# Nanobody design against a ribosomal-protein-serine acetyltransferase

The target was ribosomal-protein-serine acetyltransferase from Gammaproteobacteria: MTETIKVSESLELHAVAESHVTPLYQLICKNKTWLQQSLNWPQFVQSEEDTRKTVQGNVMLHQRGYAKMFMIFKEDELIGVISFNRIEPLNKTAEIGYWLDESHPGAGDHFSGAAGIDSSLRSVW

The starting nanobody, numbered sequentially rather than by an antibody scheme, was: QVQLVESGGGLVQAGGTLKLSCAASGSTFFILAMAWYRQAPGKQRELVASIISSGRTNYADSVKGRFTISKDNAENTLYLRMNSLKPEDTAVYYCKAFTLVAFSGSDYWGQGTQVTVSS

The two are predicted to dock like this:
């Protein structure tokens, strides 16, 4: 069962799963050039197998609660990733990161407000 | 958190061979890439060779055909086999690991191992 969080009428978060490997790899490749401007990992994603290893590792972390990674869907289209890293349950803290498809910058407004995102993700923790 | 410990450095005559090892421990499942860097006195640290989790390698032009990077995934150990060593290969060699957890990347470095090539 895929864990799903509704962010708005058009935006949903889906917990990372194996079915996301292919569309995520395609999305990374589409956005590689601009992602490399500020991030150092896109250069290491050179095949779908590289993305599969990332997905599988994050499925494991998600199940264990060490990190929570979600695919961002606009309706049926994968448009980005949001993740909660270094989760410290005793302190109830986590680091939040996300990135979006270059052609969907408006969706970022839903994730820049800590209160809105925090409200949805507290139900996950 | 990843810890890296290099070994295998030493003094060798020009034309000789050395094999460097870098043992990785901790959260090694998330290592997406590993590399060897080197730094000679008074110079900037430079990439020597890299390997990504899929097995693709990359080499600096100055070491192509002489050096081989490899990784034993079962032992979480990175290797650098250095053949036909030259005095200009003299440097401290550093192991680097890059981890990716939920698209948040982190670099980890070892303490370095000295390689000295005498003429």
């Amino acid at each position: 069962m895929t864990e799903t969080i509704k962010v708005s009428e058009s935006l949903e978060l889906h917990a990372v799963a194996e079915s996301h490997v292919t569309p995520l790899y395609q999305l990374i490749c589409k956005n590689k050039t601009w992602l490399q401007q500020s991030l150092n990992w896109p250069q290491f994603v050179q095949s779908e197998e590289d993305t599969r290893k990332t997905v599988q590792g994050n499925v494991m972390l998600h199940q264990r609660g060490y990190a929570k990674m979600f695919m961002i869907f606009k309706e049926d289209e994968l448009i980005g990733v949001i993740s909660f890293n270094r989760i410290e349950p005793l302190n109830k803290t986590a680091e939040i990161g996300y990135w979006l498809d270059e052609s969907h910058p408006g969706a970022g407004d839903h994730f820049s407000g800590a209160a809105g995102i925090d409200s949805s993700l507290r139900s996950v923790w | 958190q990843v810890q890296l410990v290099e070994s295998g450095g030493g003094l060798v005559q020009a034309g000789g061979t050395l094999k460097l090892s870098c043992a990785a421990s901790g959260s090694t499942f998330f290592i997406l890439a590993m590399a060897w860097y080197r730094q000679a006195p008074g110079k900037q640290r430079e990439l020597v060779a890299s390997i990504i989790s899929s097995g693709r390698t990359n080499y600096a032009d100055s070491v192509k055909g002489r050096f081989t990077i490899s990784k034993d995934n079962a032992e979480n150990t990175l290797y650098l086999r250095m053949n036909s060593l030259k005095p200009e290969d003299t440097a401290v060699y550093y192991c680097k690991a890059f981890t990716l957890v939920a698209f948040s990347g982190s670099d980890y470095w070892g303490q370095g191992t000295q390689v000295t090539v005498s003429s």

All structures and binding changes were computed by a predictive model, not measured.

## CDR1 and a target helix

The first variant, F30W in CDR1, was a poorer predicted binder than the starting design. Binder Phe30 had rested against Gly57 and Leu61 on a target helix, where glycine's lack of a side chain lets a flat ring lie close. With tryptophan, the model could not place the nanobody reliably, so a poor fit for the larger ring is only an inference.

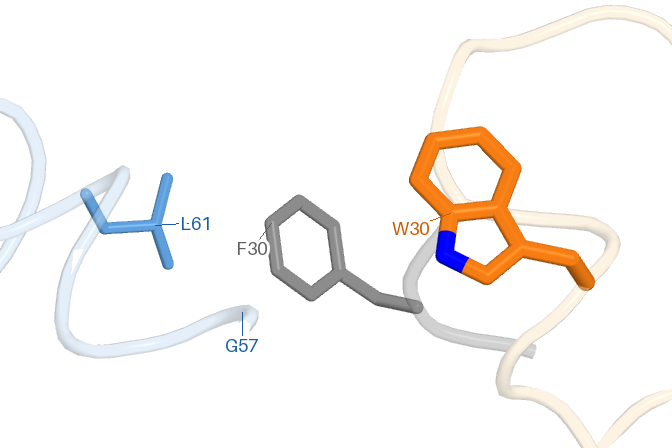
F30W with target Gly57 and Leu61; the old side chain is gray, the new one orange and target residues blue. The close-ups each come from a single predicted structure, whose polar contacts are dashed; the text counts only contacts that most of the models share.

## CDR3 and CDR2 around target Asn85, Trp41 and Asp50

S104H, in CDR3, left predicted binding about the same. Serine had only grazed Asn85 on a target strand, and histidine did likewise, so the added ring found no new partner. The starting design remained the running best.

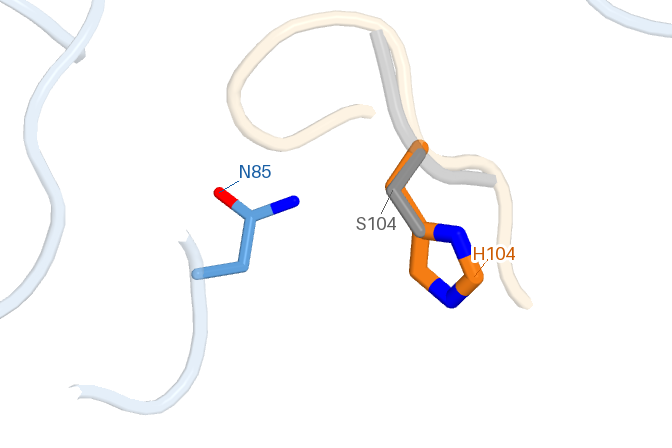
S104H with target Asn85.

Pairing S54T in CDR2 with L100N in CDR3 made predicted binding weaker. Binder Ser54 had brushed target Asp50, while Leu100 had leaned on Trp41 in a target loop. The variant had no dependable pose. Putting a polar amide beside a tryptophan plausibly cost a hydrophobic contact, but neither mutation was tested alone.

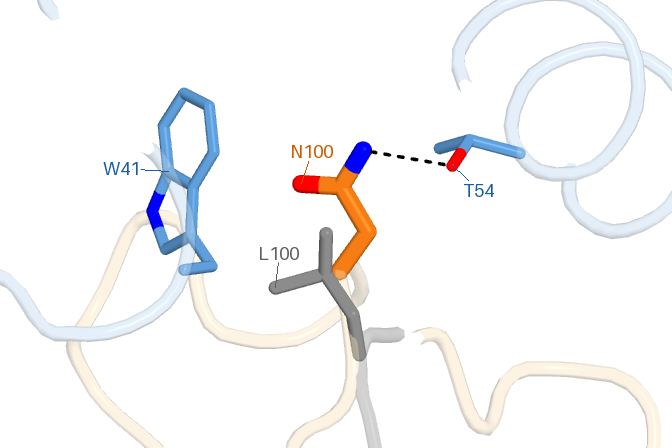
L100N with target Trp41 and Thr54.

With V101H in CDR3, the nanobody was less likely to bind, by the model. Valine had sat in light contact with target Asn58, Leu61, Ala67 and Asn85. Histidine may have been too bulky for the space among them, although no trustworthy complex emerged to show this.

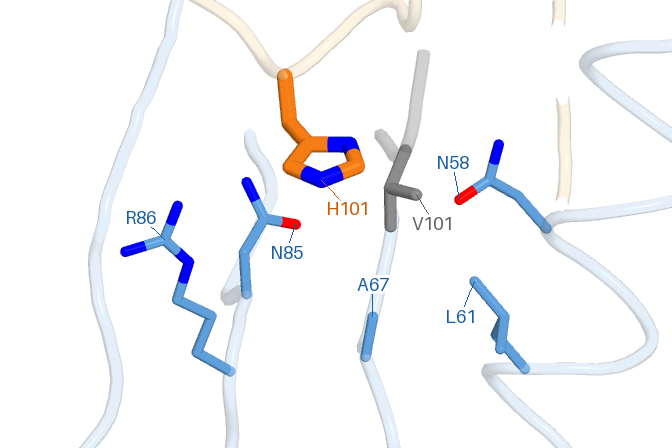
V101H with target Asn58, Leu61, Ala67 and Asn85.

The variant combining L100Y and S104F was a poorer predicted binder. It put aromatic rings at two CDR3 positions, one that had packed against target Trp41 and one that had skimmed target Asn85. Crowding is a possible explanation, but the pose was uncertain and the two effects could not be separated.

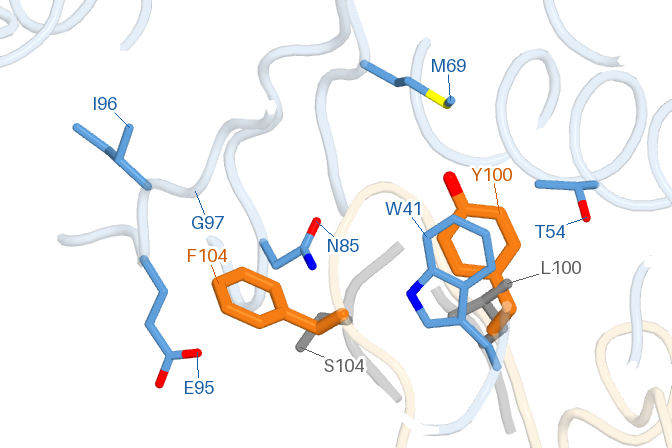
L100Y and S104F with target residues including Trp41, Thr54, Met69 and Asn85.

## The CDR3 tip and the target strands

A102G, at the tip of CDR3, made predicted binding stronger and became the running best. Alanine had touched target Met69, and its backbone had hydrogen-bonded to target Asn58 and Ser83. Glycine kept only the bond to Asn58, but its neighbors rearranged. The backbone of binder Val101 now bonded to target Asn85, and binder Asp107 bonded to target Asn40. Binder Phe103 gave up packing against target Leu24, Ile28 and Trp41 and reached Gly97.

Glycine allows backbone angles that are difficult for other residues, so it may have let the loop settle differently. A mutation can lose contacts of its own and still improve the modelled interface.

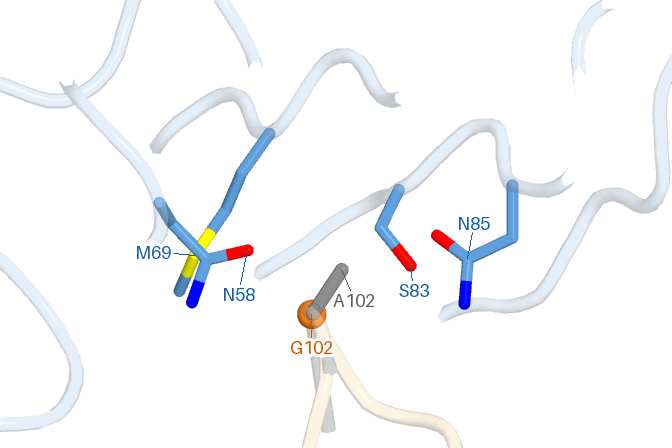
A102G with target Asn58, Met69, Ser83 and Asn85.

Adding F103I next door produced a better predicted binder, which was carried forward. In the running best, Phe103 had lain against target Ile96 and Gly97, with backbone hydrogen bonds to target Trp41 and Ser83. Isoleucine preserved those bonds and nestled among target Val81, Gly97, Tyr98, Trp99 and Trp125. Its compact, branched shape apparently suited this largely hydrophobic pocket better than a rigid ring. Farther away, binder Phe30 gained contact with target Thr54, and binder Arg56 formed a salt bridge with target Asp50.

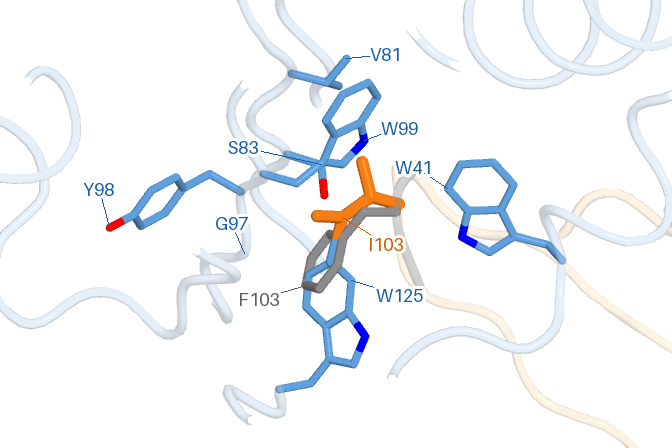
F103I with target Trp41, Val81, Ser83, Gly97, Tyr98, Trp99 and Trp125.

## CDR1 beside target Gly57

F30W, now made alongside Gly102 and Ile103, left the nanobody far less likely to bind, by the model. Phenylalanine had covered target Lys53, Thr54 and Gly57, whereas tryptophan lay against target Met60 and the whole nanobody shifted. Binder Ser27, Thr28 and Ile31 picked up target Tyr66, Leu61 and Gly57, respectively. Meanwhile, binder Leu32 lost target Trp41 and Phe44, and binder Ala33 also lost Phe44. The new contacts seemingly could not make up for pulling CDR1 off that aromatic patch.

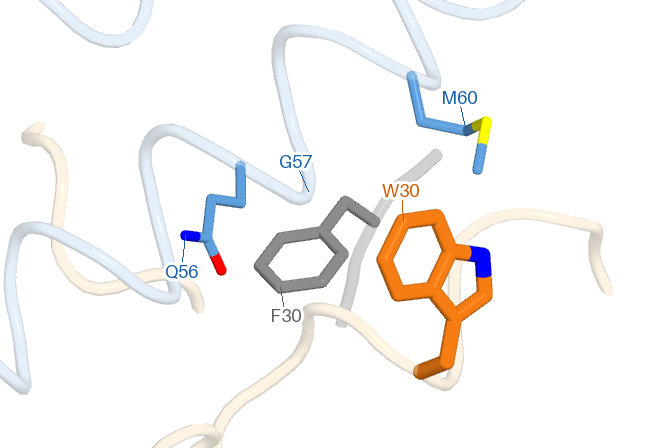
F30W with target Gln56, Gly57 and Met60.

## Along CDR3

Predicted binding was essentially unchanged by V101T. Threonine kept the backbone hydrogen bond to target Asn85, though it lost valine's packing against that residue. The two side chains have nearly the same shape, so this result, together with the earlier histidine, suggests that size mattered more here than polarity. The running best kept valine.

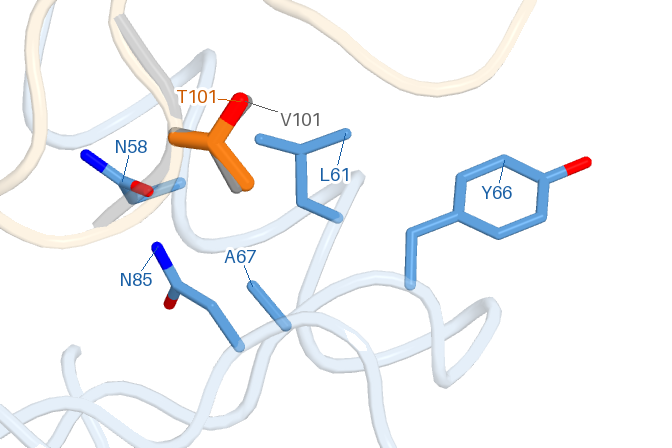
V101T with target Asn58, Leu61, Tyr66, Ala67 and Asn85.

I103R gave a far poorer predicted binder. Isoleucine had occupied the pocket around target Val81, Tyr98 and Trp99, and with arginine the model found no convincing arrangement. The likely reason is the cost of removing water from a long, charged side chain and burying it in mostly nonpolar surroundings.

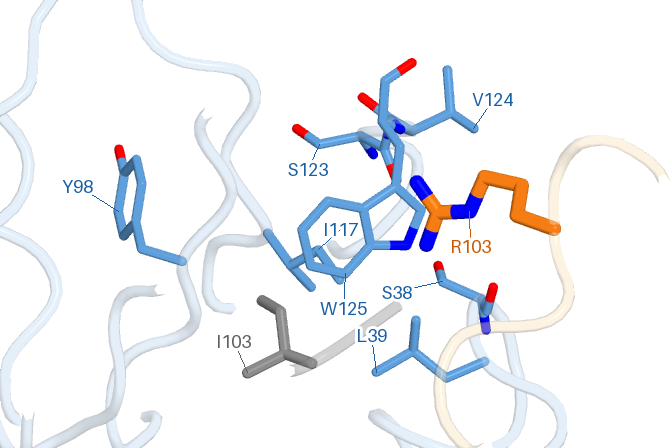
I103R with target residues including Leu39, Tyr98 and Trp125.

At the same position, I103M made predicted binding weaker. Methionine retained the backbone bonds to target Trp41 and Ser83 and the packing against Val81, Tyr98 and Trp99. It also pressed against target Ser83, but lost Gly97 and Trp125. Hydrophobicity alone thus seemed insufficient, since neither flexible methionine nor aromatic phenylalanine matched isoleucine, which stayed.

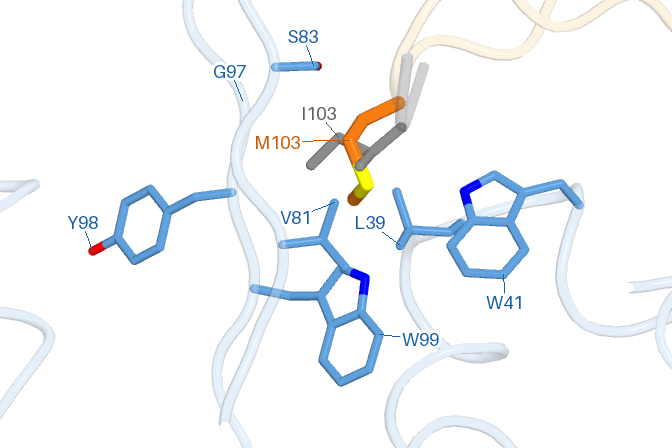
I103M with target Trp41, Val81, Ser83, Gly97, Tyr98 and Trp99.

After D107G, near the end of CDR3, the nanobody was much less likely to bind, by the model. In the running best, aspartate had made only marginal contact with target Asn40. Glycine had no consistent partner on the target, and the pose moved. So small a contact does not explain so large a loss; perhaps aspartate had helped hold the loop in shape.

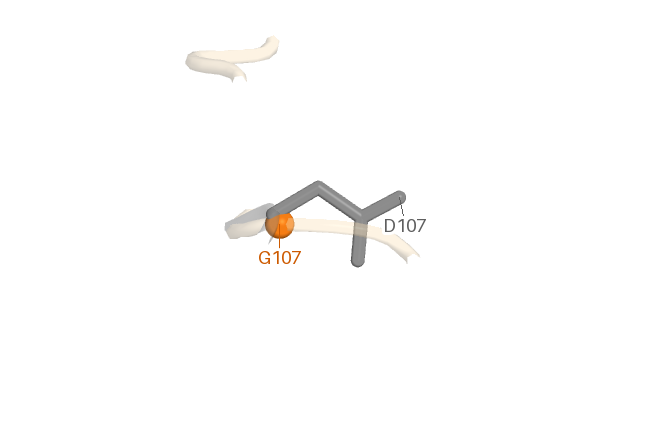
D107G, with the earlier binder laid onto the variant's pose.

## The surface around target Phe44 and Lys53

Together, the CDR3 mutations F98N and G105L made predicted binding far weaker. Binder Phe98 had rested on target Phe44, and binder Gly105 had just reached target Asn40 and Trp41. No reliable complex was predicted. Asparagine may have removed useful nonpolar surface, leucine may have crowded or stiffened the loop, or both.

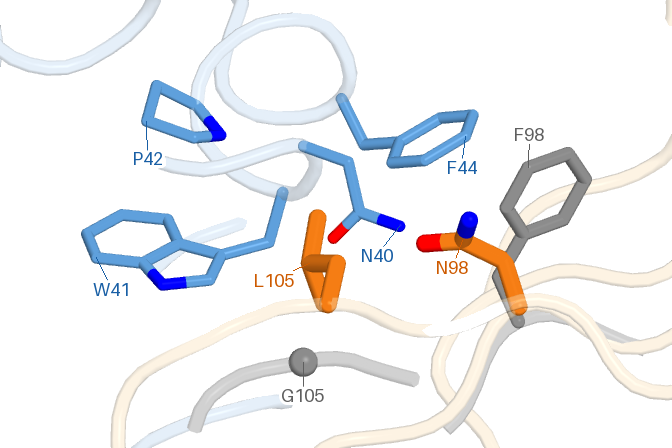
F98N and G105L with target Asn40, Trp41, Pro42 and Phe44.

S53W in CDR2, combined with F98L in CDR3, gave a better predicted binder and a new running best. Serine had contacted target Lys53, and tryptophan spanned both Glu49 and Lys53, whose side-chain carbons can support a broad ring. Leucine kept phenylalanine's contact with target Phe44 and added Asn40 and Trp41.

Elsewhere, the backbone of binder Phe29 bonded to target Lys53, and binder Ile52 met target Gln46. Binder Phe30 traded target Lys53 and Thr54 for Leu61, while binder Thr28 lost target Tyr66. Both mutated positions broadened their contacts, so the gain could not be assigned to either alone.

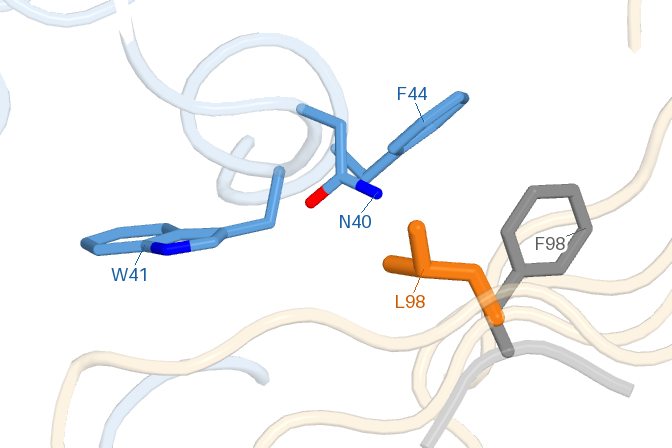
F98L with target Asn40, Trp41 and Phe44.

## CDR3 beside target Phe44 and Asn58

L98F and G102A, which restored two starting residues, yielded a much poorer predicted binder. Phenylalanine touched target Phe44 but lacked leucine's contacts with Asn40 and Trp41. Alanine kept the backbone bond to target Asn58, yet backbone bonds from binder Ser54 to target Asp50 and from binder Val101 to target Asn85 disappeared. The latter had first appeared with Gly102, which fits a role for glycine in positioning the loop, although this variant did not isolate either reversal.

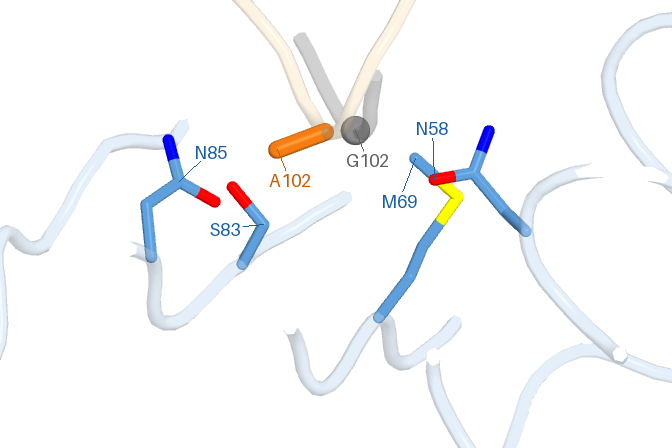
G102A with target Asn58, Met69, Ser83 and Asn85.

With G102H, predicted binding was far weaker than for the running best. Glycine had hydrogen-bonded through its backbone to target Asn58, whereas the histidine variant could not be placed with confidence. Since alanine had also fared worse than glycine, this position probably needed minimal bulk, backbone freedom, or both.

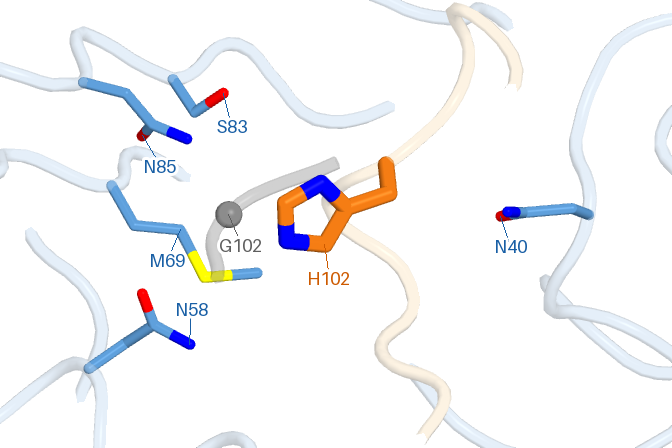
G102H with target Asn40, Asn58, Met69, Ser83 and Asn85.

## The whole interface

The best design overall carried S53W, F98L, A102G and F103I. It was a far better predicted binder than the starting nanobody, and its interface was modelled with confidence.

Its sequence was: QVQLVESGGGLVQAGGTLKLSCAASGSTFFILAMAWYRQAPGKQRELVASIIWSGRTNYADSVKGRFTISKDNAENTLYLRMNSLKPEDTAVYYCKALTLVGISGSDYWGQGTQVTVSS

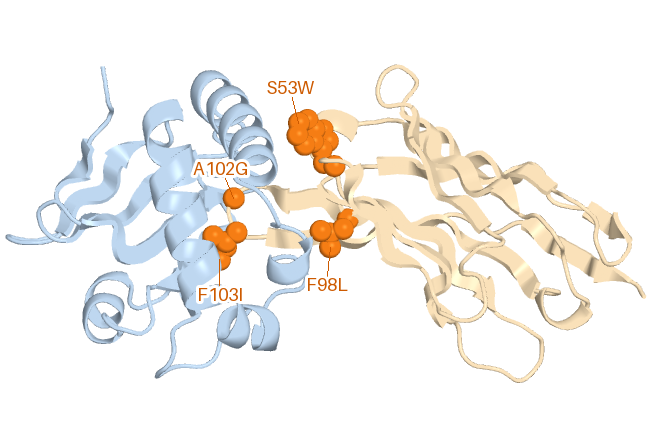
The final complex, with the target pale blue, the binder pale orange and side chains that differ from the start as orange spheres.

The predictions favored a CDR3 tip held by backbone hydrogen bonds, from binder Val101 to target Asn85, Gly102 to Asn58, and Ile103 to Trp41 and Ser83. Among the residues tried, they preferred a small branched side chain at 101, glycine at 102, and isoleucine at 103 for the target pocket formed by Val81, Gly97, Tyr98 and Trp99.

Around that tip, the favored design covered target Trp41 and Phe44 with nonpolar side chains from binder Leu32, Ala33, Ile52, Leu98 and Leu100. Binder Phe29, Phe30 and Trp53 laid rings along the target helix, while binder Ser54 and Arg56 hydrogen-bonded to target Asp50 and Gln46. The support for Trp53 and Leu98 came as a pair.

The predictions disfavored tryptophan at binder position 30, histidine at 101 or 102, methionine and especially arginine at 103, and glycine in place of Asp107. Asparagine at 98 or 100, tyrosine at 100 and leucine at 105 also warrant caution, though each was tested only alongside another mutation.